# Substitutions in an antibody against an AlpA family regulator

The starting design is an antibody Fv, a pair of heavy and light variable domains, modelled against an AlpA family phage regulatory protein from Xanthomonadaceae.

Target: MSAAEKLPWQELAMTAEECGQLWGISGEHFLRTYACKPGFPARLTRKPATWKAGEVVAWRDAHRAGHRNEKGAP

Starting design: VH: QVQLVESGGGVVQPGRSLRLSCAASGFTFSSHNMHWVRQTTGKGLEWVAIINSNGDIEYYADSVKGRLTISRDNSKNTLYLQMNSLRVEDTALYYCARSSRKSPESLLTPEIWGQGTMVTVSS VL: DIQMTQSPSTLSASVGDRVTITCRASQSVSSFLAWYQQKPGKAPNLLIYKASSLQSGVPSRFSGSGSGTEFTLTISSLQPDDFATYYCQQQYSLLTFGQGTRVEIK

Computed backbone of the complex, before any changes:
Amino acid sequence: MSAAEKLPWQELAMTAEECGQLWGISGEHFLRTYACKPGFPARLTRKPATWKAGEVVAWRDAHRAGHRNEKGAP
Amino acid sequence: QVQLVESGGGVVQPGRSLRLSCAASGFTFSSHNMHWVRQTTGKGLEWVAIINSNGDIEYYADSVKGRLTISRDNSKNTLYLQMNSLRVEDTALYYCARSSRKSPESLLTPEIWGQGTMVTVSS
Amino acid sequence: DIQMTQSPSTLSASVGDRVTITCRASQSVSSFLAWYQQKPGKAPNLLIYKASSLQSGVPSRFSGSGSGTEFTLTISSLQPDDFATYYCQQQYSLLTFGQGTRVEIK
């Protein structure tokens, strides 16, 4: 599906706390663990810090265990 | 404590306009995406539109594009629906709803709803 | 558009019964699915978000499961307060509700 066509959730901003929910962690934990990683999506805004939802979910999906079943496969 | 109160509904003829309002209280209105959802006996629940927290992103159901416009005034804690070129099939109970902010999978989930305002379009 | 189909459309059950309502999406919606309860004259009330997460204040007899195209709402032991119409709703591609399932006590 194209991100621009009918996927409004992808275009909306998420706070650090909301991003943390992708991994079941707090916003503070997300900031320490994921937001600082090389290649993690850039912030959409700084004050408050937010990220574009589609970019964060795509990053998670590209870095999940078992992506090609080489490491961390279930 | 969280409350959404819709107003502005009424009976109008086809082709006319109405403006619905939704007064929000008990939460930080400017931090939430907001919806209009309508309900009829025949079609059940039908999503109408969403507007993001700062008002610069809007999406509409195909059935209302070009006729209905969602907007918000964060200084007044109010959501609006401008309804133009009304048709009989726009007859419905119109709900204002606040989106969840719990996860990306629920970022658009209408979690807190008003009681609705009735719009009847008939000749 | 993603179409959401619920079954059954109407369900008669007794207090204490285990009730299962299904919702099928015309294409994958991942876990972008919510369940609502609506009583006559009232607005819908969110029960389940993210397919299986229980909304705060909702009794634990309600549960949700599924992902992709097939989802289930279960009421483990039906109570008199559970007479209502239940809707599923996807928010992966725009927002679409199922047609509803009316639960009647018999």
């Amino acid at each position: 599906m194209s991100a621009a066509e009918k996927l409004p959730w992808q275009e909306l901003a998420m706070t650090a706390e909301e991003c943390g929910q992708l991994w079941g962690i707090s916003g503070e934990h997300f900031l320490r663990t994921y937001a600082c990683k090389p290649g993690f999506p850039a912030r959409l805004t700084r004050k408050p810090a937010t990220w574009k939802a589609g970019e964060v979910v795509a990053w998670r999906d590209a870095h999940r265990a078992g992506h090609r079943n080489e490491k961390g496969a279930p | 404590q969280v409350q959404l109160v819709e107003s502005g509904g009424g009976v109008v003829q086809p082709g006319r306009s109405l403006r619905l309002s939704c007064a929000a209280s008990g939460f930080t209105f400017s931090s939430h995406n907001m919806h209009w959802v309508r309900q009829t006996t025949g079609k059940g629940l039908e999503w109408v539109a969403i507007i993001n927290s700062n008002g610069d992103i809007e999406y509409y159901a195909d059935s209302v594009k070009g006729r209905l416009t969602i907007s918000r005034d964060n200084s007044k804690n109010t959501l609006y629906l401008q309804m133009n070129s009304l048709r009989v099939e726009d007859t419905a109970l119109y709900y204002c709803a606040r989106s969840s902010r719990k996860s990306p999978e629920s970022l658009l989930t209408p979690e807190i709803w008003g009681q609705g305002t009735m719009v009847t379009v008939s000749s | 558009d993603i179409q959401m189909t619920q079954s059954p459309s109407t369900l008669s059950a007794s207090v204490g019964d285990r009730v299962t309502i299904t919702c099928r999406a015309s294409q994958s919606v991942s876990s972008f699915l919510a369940w609502y309860q609506q009583k006559p004259g009232k607005a819908p009330n969110l029960l389940i978000y993210k397919a299986s997460s229980l909304q705060s204040g909702v009794p634990s007899r309600f549960s949700g499961s599924g992902s992709g195209t097939e989802f289930t709402l279960t009421i483990s032991s039906l109570q008199p307060d559970d007479f209502a119409t239940y809707y599923c709703q996807q928010q992966y591609s725009l927002l679409t509700f199922g047609q509803g399932t009316r639960v009647e006590i018999k």

Numbering runs sequentially along each chain, and antibody residues are marked heavy or light. All structures and binding effects here are computed, not measured, and may be mistaken.

The interface is mostly hydrophobic. In CDR-H3, heavy P104 rests against target M14, L22 and V57, heavy L107 against L12, and heavy L108 against P8, W9 and L12. Heavy Y59 and light L94 also meet target P8. Light F32 lies against target W9, while light Y92 contacts L7 and W9 and makes a backbone hydrogen bond to W9.

## Heavy R101->K + L107->F

Heavy R101->K + L107->F is predicted to place below the starting design. Originally, heavy R101 grazes target T15 and E18, and heavy L107 sits on L12. The candidate has no reliable pose, so we cannot tell whether the shorter cation or the bulkier ring is responsible.

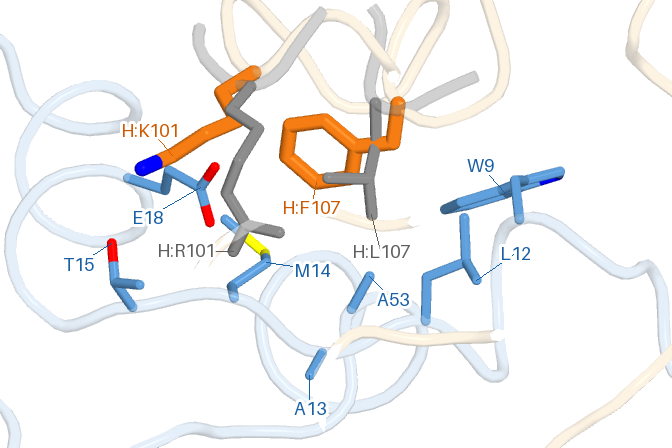
Heavy R101->K + L107->F near target L12, T15 and E18, with old side chains gray, new ones orange and target residues blue. Here and below, any dashes link polar atoms that lie close in one sampled model; the text follows the consensus of the predictions, so the two can differ.

## Light S93->E

Our model estimates that light S93->E greatly diminishes binding. This CDR-L3 serine only brushes target K6 and L7. A glutamate might seem a natural partner for that lysine, but no dependable pose emerges, and the slight original contacts do not explain the loss.

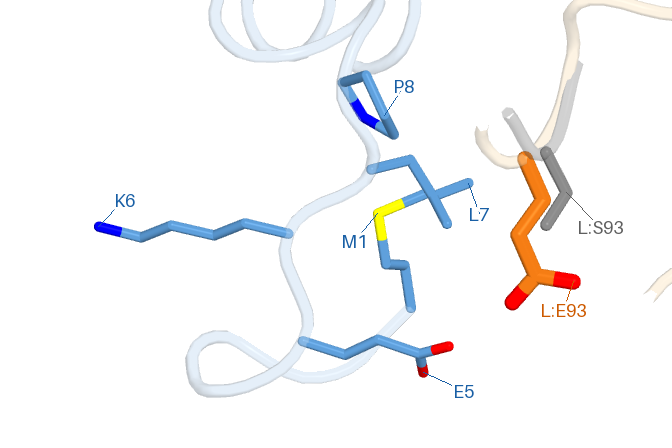
Light S93->E near target K6, L7 and P8.

## Light F32->L

Light F32->L likely disfavors complex formation. The CDR-L1 phenylalanine lies against target W9, whereas the leucine candidate cannot be placed with confidence. Leucine keeps the hydrophobic character, so the tryptophan may prefer a broad aromatic partner.

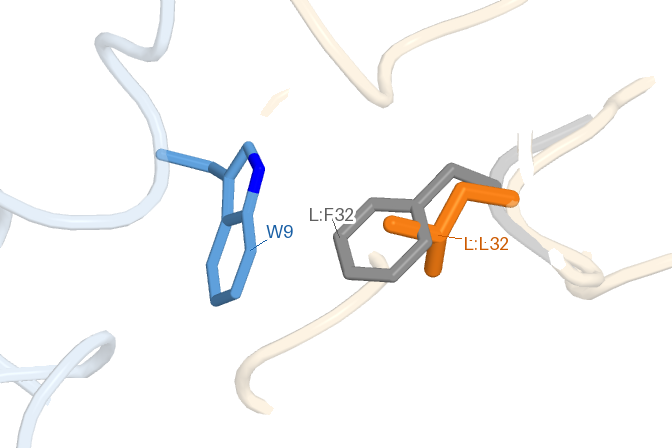
Light F32->L beside target W9, with the variant overlaid on the earlier design's pose.

## Heavy S53->K + S103->G

In simulations, heavy S53->K + S103->G is predicted to bind more favorably than the starting design, and both substitutions are carried forward. Heavy S53, in CDR-H2, has no steady contact. The lysine reaches the target, hydrogen bonding to the A13 backbone, lying along T15 and forming a salt bridge with E18.

Heavy S103 only skims target E18 and Q21, while the glycine makes a backbone hydrogen bond to Q21. Heavy R101 also gains a hydrogen bond to target T15, and heavy P104 now meets W9. These added contacts plausibly explain the gain, though neither substitution can be credited alone.

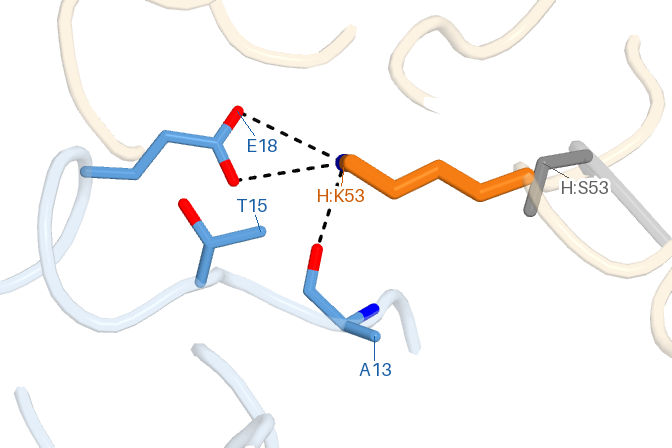
Heavy S53->K with target A13, T15 and E18.

## Heavy Y59->V + R101->N

Heavy Y59->V + R101->N is predicted to associate far less readily than the best design so far. There, heavy Y59 covers target P8, and heavy R101 forms salt bridges with E17 and E18 and hydrogen bonds to T15 and Q21. The candidate's pose is uncertain, but losing an aromatic ring and a positive charge could both matter.

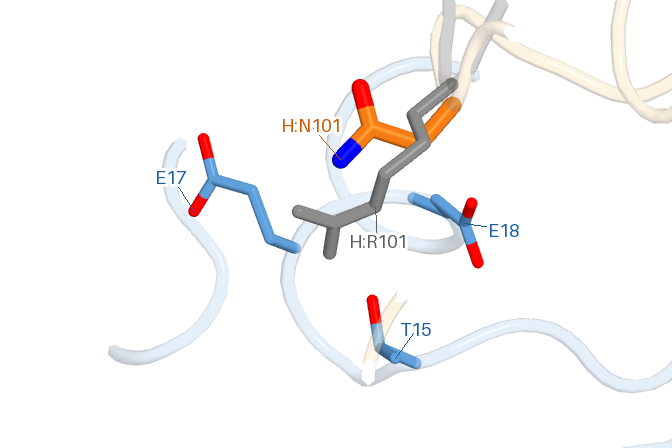
Heavy R101->N near target T15, E17 and E18.

## Light L95->V

Light L95->V yields a binder expected to grip the target more firmly than the best design so far, and it is kept. Neither leucine nor valine at this CDR-L3 position makes steady contact with the target, so contacts leave the gain unexplained.

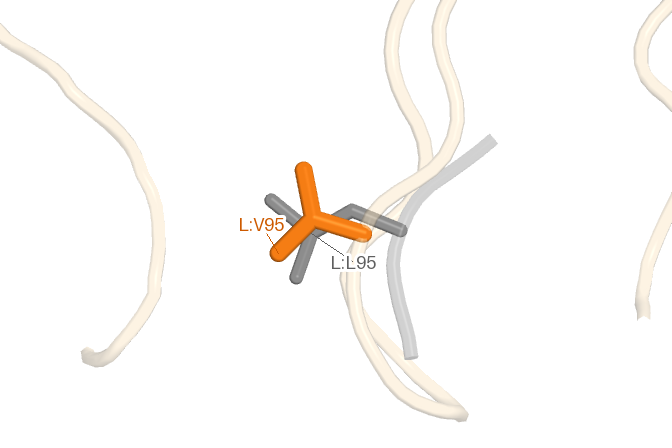
Light L95->V, with no target residue close enough to draw.

## Heavy N52->V + L107->K

Heavy N52->V + L107->K falls below the best design so far in predicted binding. Heavy N52 rests on target L12 and hydrogen bonds to the A13 backbone; valine merely brushes L12. Heavy K107 keeps the leucine's contacts with target L12 and M14, adding a hydrogen bond to the A13 backbone and a salt bridge with E18.

However, heavy K53 loses those same bonds, and heavy R101 loses its bond to target T15. The new lysine seems to displace an existing partner, which shows why a new contact need not be a net gain.

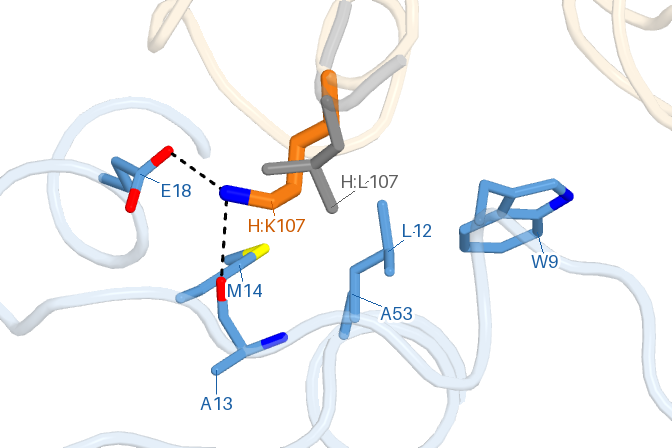
Heavy L107->K with target L12, A13, M14 and E18.

## Heavy Y59->E + P104->F

The model estimates that heavy Y59->E + P104->F sharply weakens binding, and it finds no trustworthy pose. Heavy Y59 normally covers target P8, and heavy P104 nestles among W9, M14, L22 and V57. Glutamate may suit the proline surface poorly, or phenylalanine may crowd the hydrophobic patch.

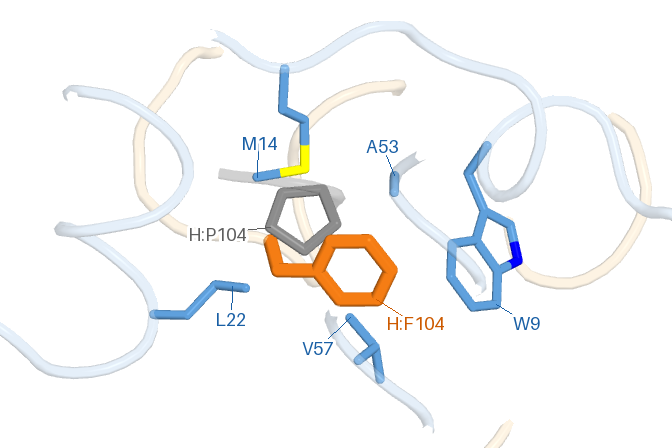
Heavy P104->F among target W9, M14, L22 and V57.

## Heavy N52->F

Heavy N52->F likely disfavors complex formation strongly. The ring lies against target E11 and L12 but cannot reproduce asparagine's hydrogen bond to the A13 backbone. Heavy R101 also loses its bond to target T15 and its packing against E18. Extra hydrophobic surface appears a poor trade for this polar network.

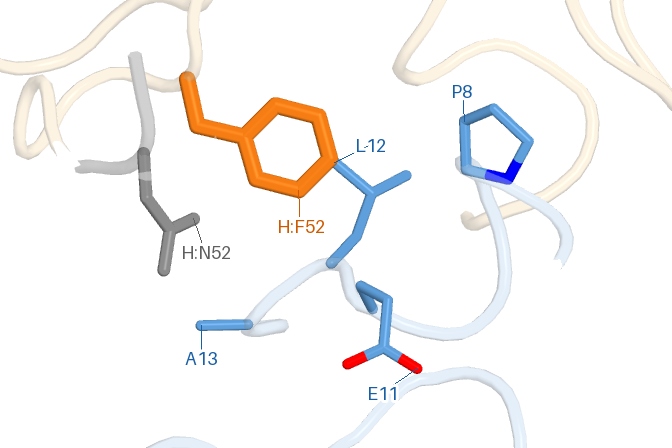
Heavy N52->F with target E11, L12 and A13.

## Heavy L108->R

Simulated with the target, heavy L108->R is expected to bind far less favorably than the best design so far. The leucine sits among target P8, W9 and L12, and the arginine candidate has no convincing pose. Burying a charge among those nonpolar side chains is probably costly.

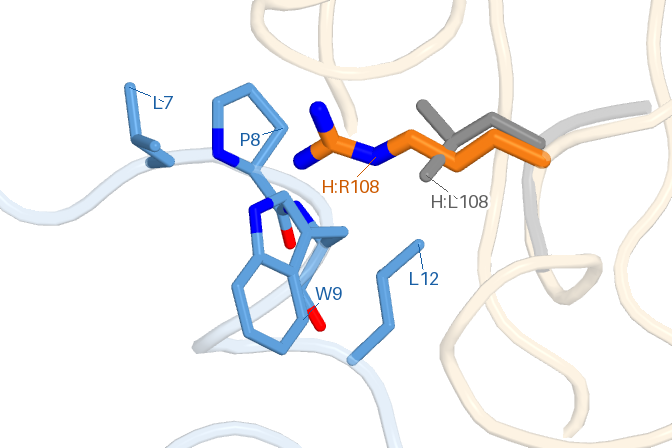
Heavy L108->R near target P8, W9 and L12, with the variant overlaid on the earlier design's pose.

## Heavy Y59->R

Heavy Y59->R is expected to associate less readily than the best design so far. It trades packing on target P8 for a salt bridge with E11, which heavy I57 now also contacts. Meanwhile, heavy R101 loses its hydrogen bonds to target T15 and Q21. The new charge pair apparently does not repay these losses.

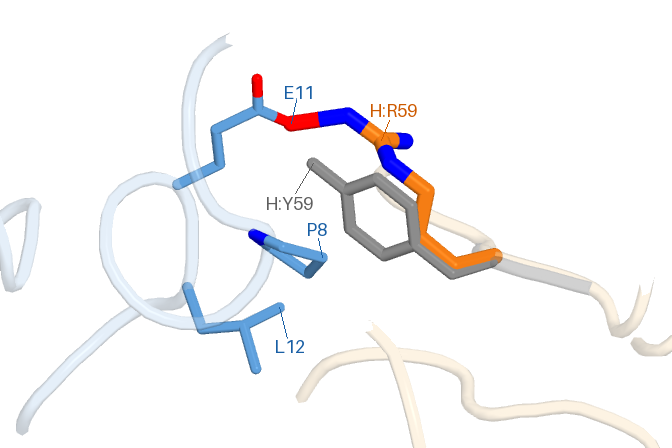
Heavy Y59->R with target P8, E11 and L12.

## Heavy P104->V

Heavy P104->V gives a binder predicted to grip about as firmly as the best design so far, and it is not adopted. Valine keeps the contacts with target W9, L22 and V57 but loses M14, while heavy R101 picks up a salt bridge with E17. Another compact nonpolar residue seems to serve here.

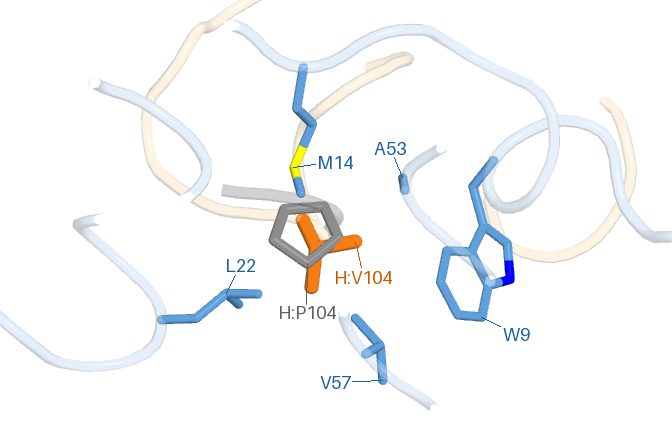
Heavy P104->V among target W9, M14, L22 and V57.

## Heavy K102->R

Predicted binding puts heavy K102->R roughly level with the best design so far, so the lysine stays. Both side chains only graze target Q21, consistent with a peripheral position that tolerates either cation.

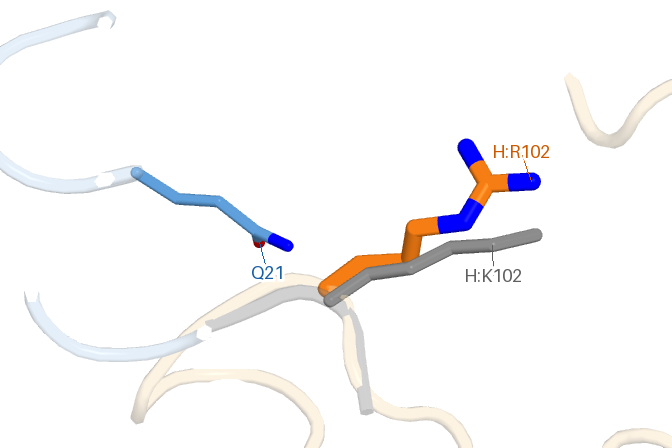
Heavy K102->R beside target Q21.

## Heavy N52->T + R101->G

Our model estimates that heavy N52->T + R101->G reduces binding. Threonine loses asparagine's bond to the target A13 backbone and scarcely reaches L12. Glycine gives up arginine's salt bridge with target E18 and its bonds to T15 and Q21. Heavy G103 also lets go of target Q21, so either substitution could be contributing to a broad loss of polar contacts.

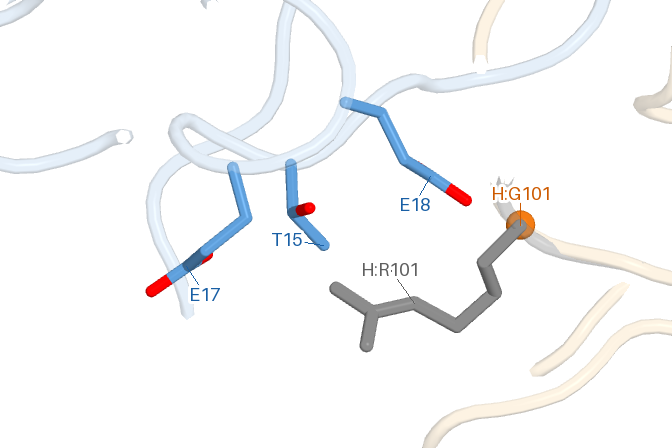
Heavy R101->G near target T15, E17 and E18.

## Heavy I57->W + light L94->W

Heavy I57->W + light L94->W likely hinders complex formation severely. Heavy I57 just touches target E11 and L12, and light L94 rests on P8. With the tryptophans, no credible pose is found; either large ring may crowd this stretch of the target.

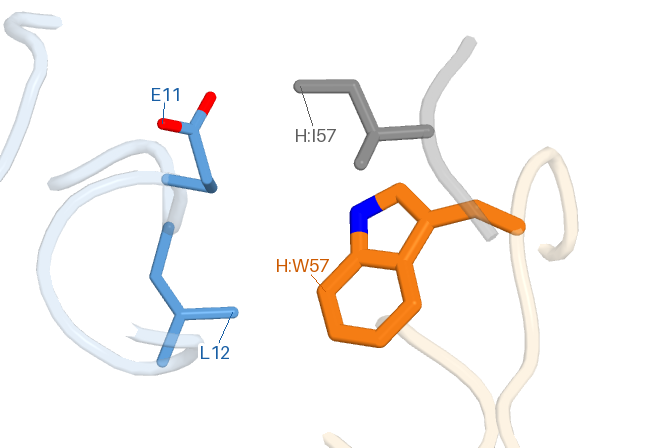
Heavy I57->W near target E11 and L12.

## Heavy Y59->V + R101->Y

In simulations, heavy Y59->V + R101->Y is predicted to bind much less favorably than the best design so far. Valine still reaches target P8. The new tyrosine lies against target M14, E18 and Q21 and hydrogen bonds to the E18 backbone, but arginine's salt bridge and its bonds to T15 and Q21 disappear.

Heavy N52 also loses its packing on target L12, heavy G103 its bond to Q21, and heavy P104 its contact with M14. The disruption is widespread and cannot be assigned to one substitution.

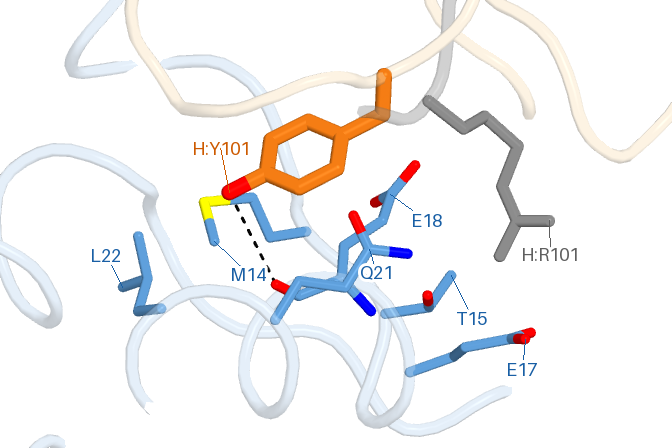
Heavy R101->Y with target M14, E18 and Q21.

## Light Q91->G

Light Q91->G is predicted to associate more readily than the best design so far, and it is kept. Glutamine and glycine alike barely reach target W9. Removing the side chain might ease CDR-L3 packing, but the contacts offer no explanation.

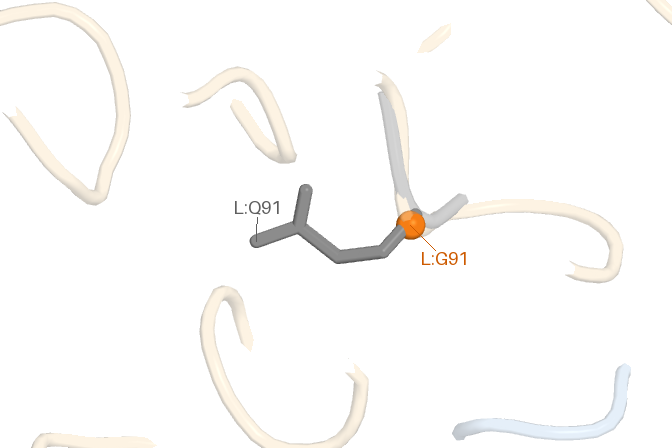
Light Q91->G, with no target residue near enough to show.

## The final design and what the predictions favor

The best design overall carries heavy S53->K + S103->G and light Q91->G + L95->V. It is predicted to bind far better than the start, with a confidently modelled interface.

Final design: VH: QVQLVESGGGVVQPGRSLRLSCAASGFTFSSHNMHWVRQTTGKGLEWVAIINKNGDIEYYADSVKGRLTISRDNSKNTLYLQMNSLRVEDTALYYCARSSRKGPESLLTPEIWGQGTMVTVSS VL: DIQMTQSPSTLSASVGDRVTITCRASQSVSSFLAWYQQKPGKAPNLLIYKASSLQSGVPSRFSGSGSGTEFTLTISSLQPDDFATYYCQQGYSLVTFGQGTRVEIK

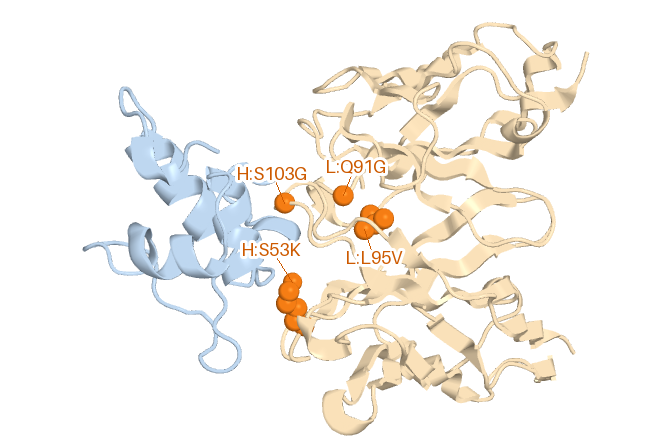
The whole final complex, with the target pale blue, the antibody pale orange and side chains that differ from the start as orange spheres.

The predictions favor nonpolar cover for target P8, W9 and L12: aromatic rings at light F32, light Y92 and heavy Y59, and leucines at heavy L107, heavy L108 and light L94. The patch of target W9, M14, L22 and V57 suits a compact proline or valine at heavy position 104.

Alongside, they favor a polar network. Heavy K53 and R101 supply long, positive side chains for target E18, with the arginine also reaching T15 and E17. Heavy N52 and K53 bond to the target A13 backbone, and the heavy G103 backbone bonds to Q21. Smaller residues at light positions 91 and 95 are also favored, for reasons the contacts do not reveal.

The predictions argue against a charge at heavy position 108, glutamate at light position 93, a bulky ring at heavy position 52, and new salt bridges that come at the expense of established contacts. Every candidate replacing heavy R101 is also predicted to fare worse, although each carries another substitution that may share the blame.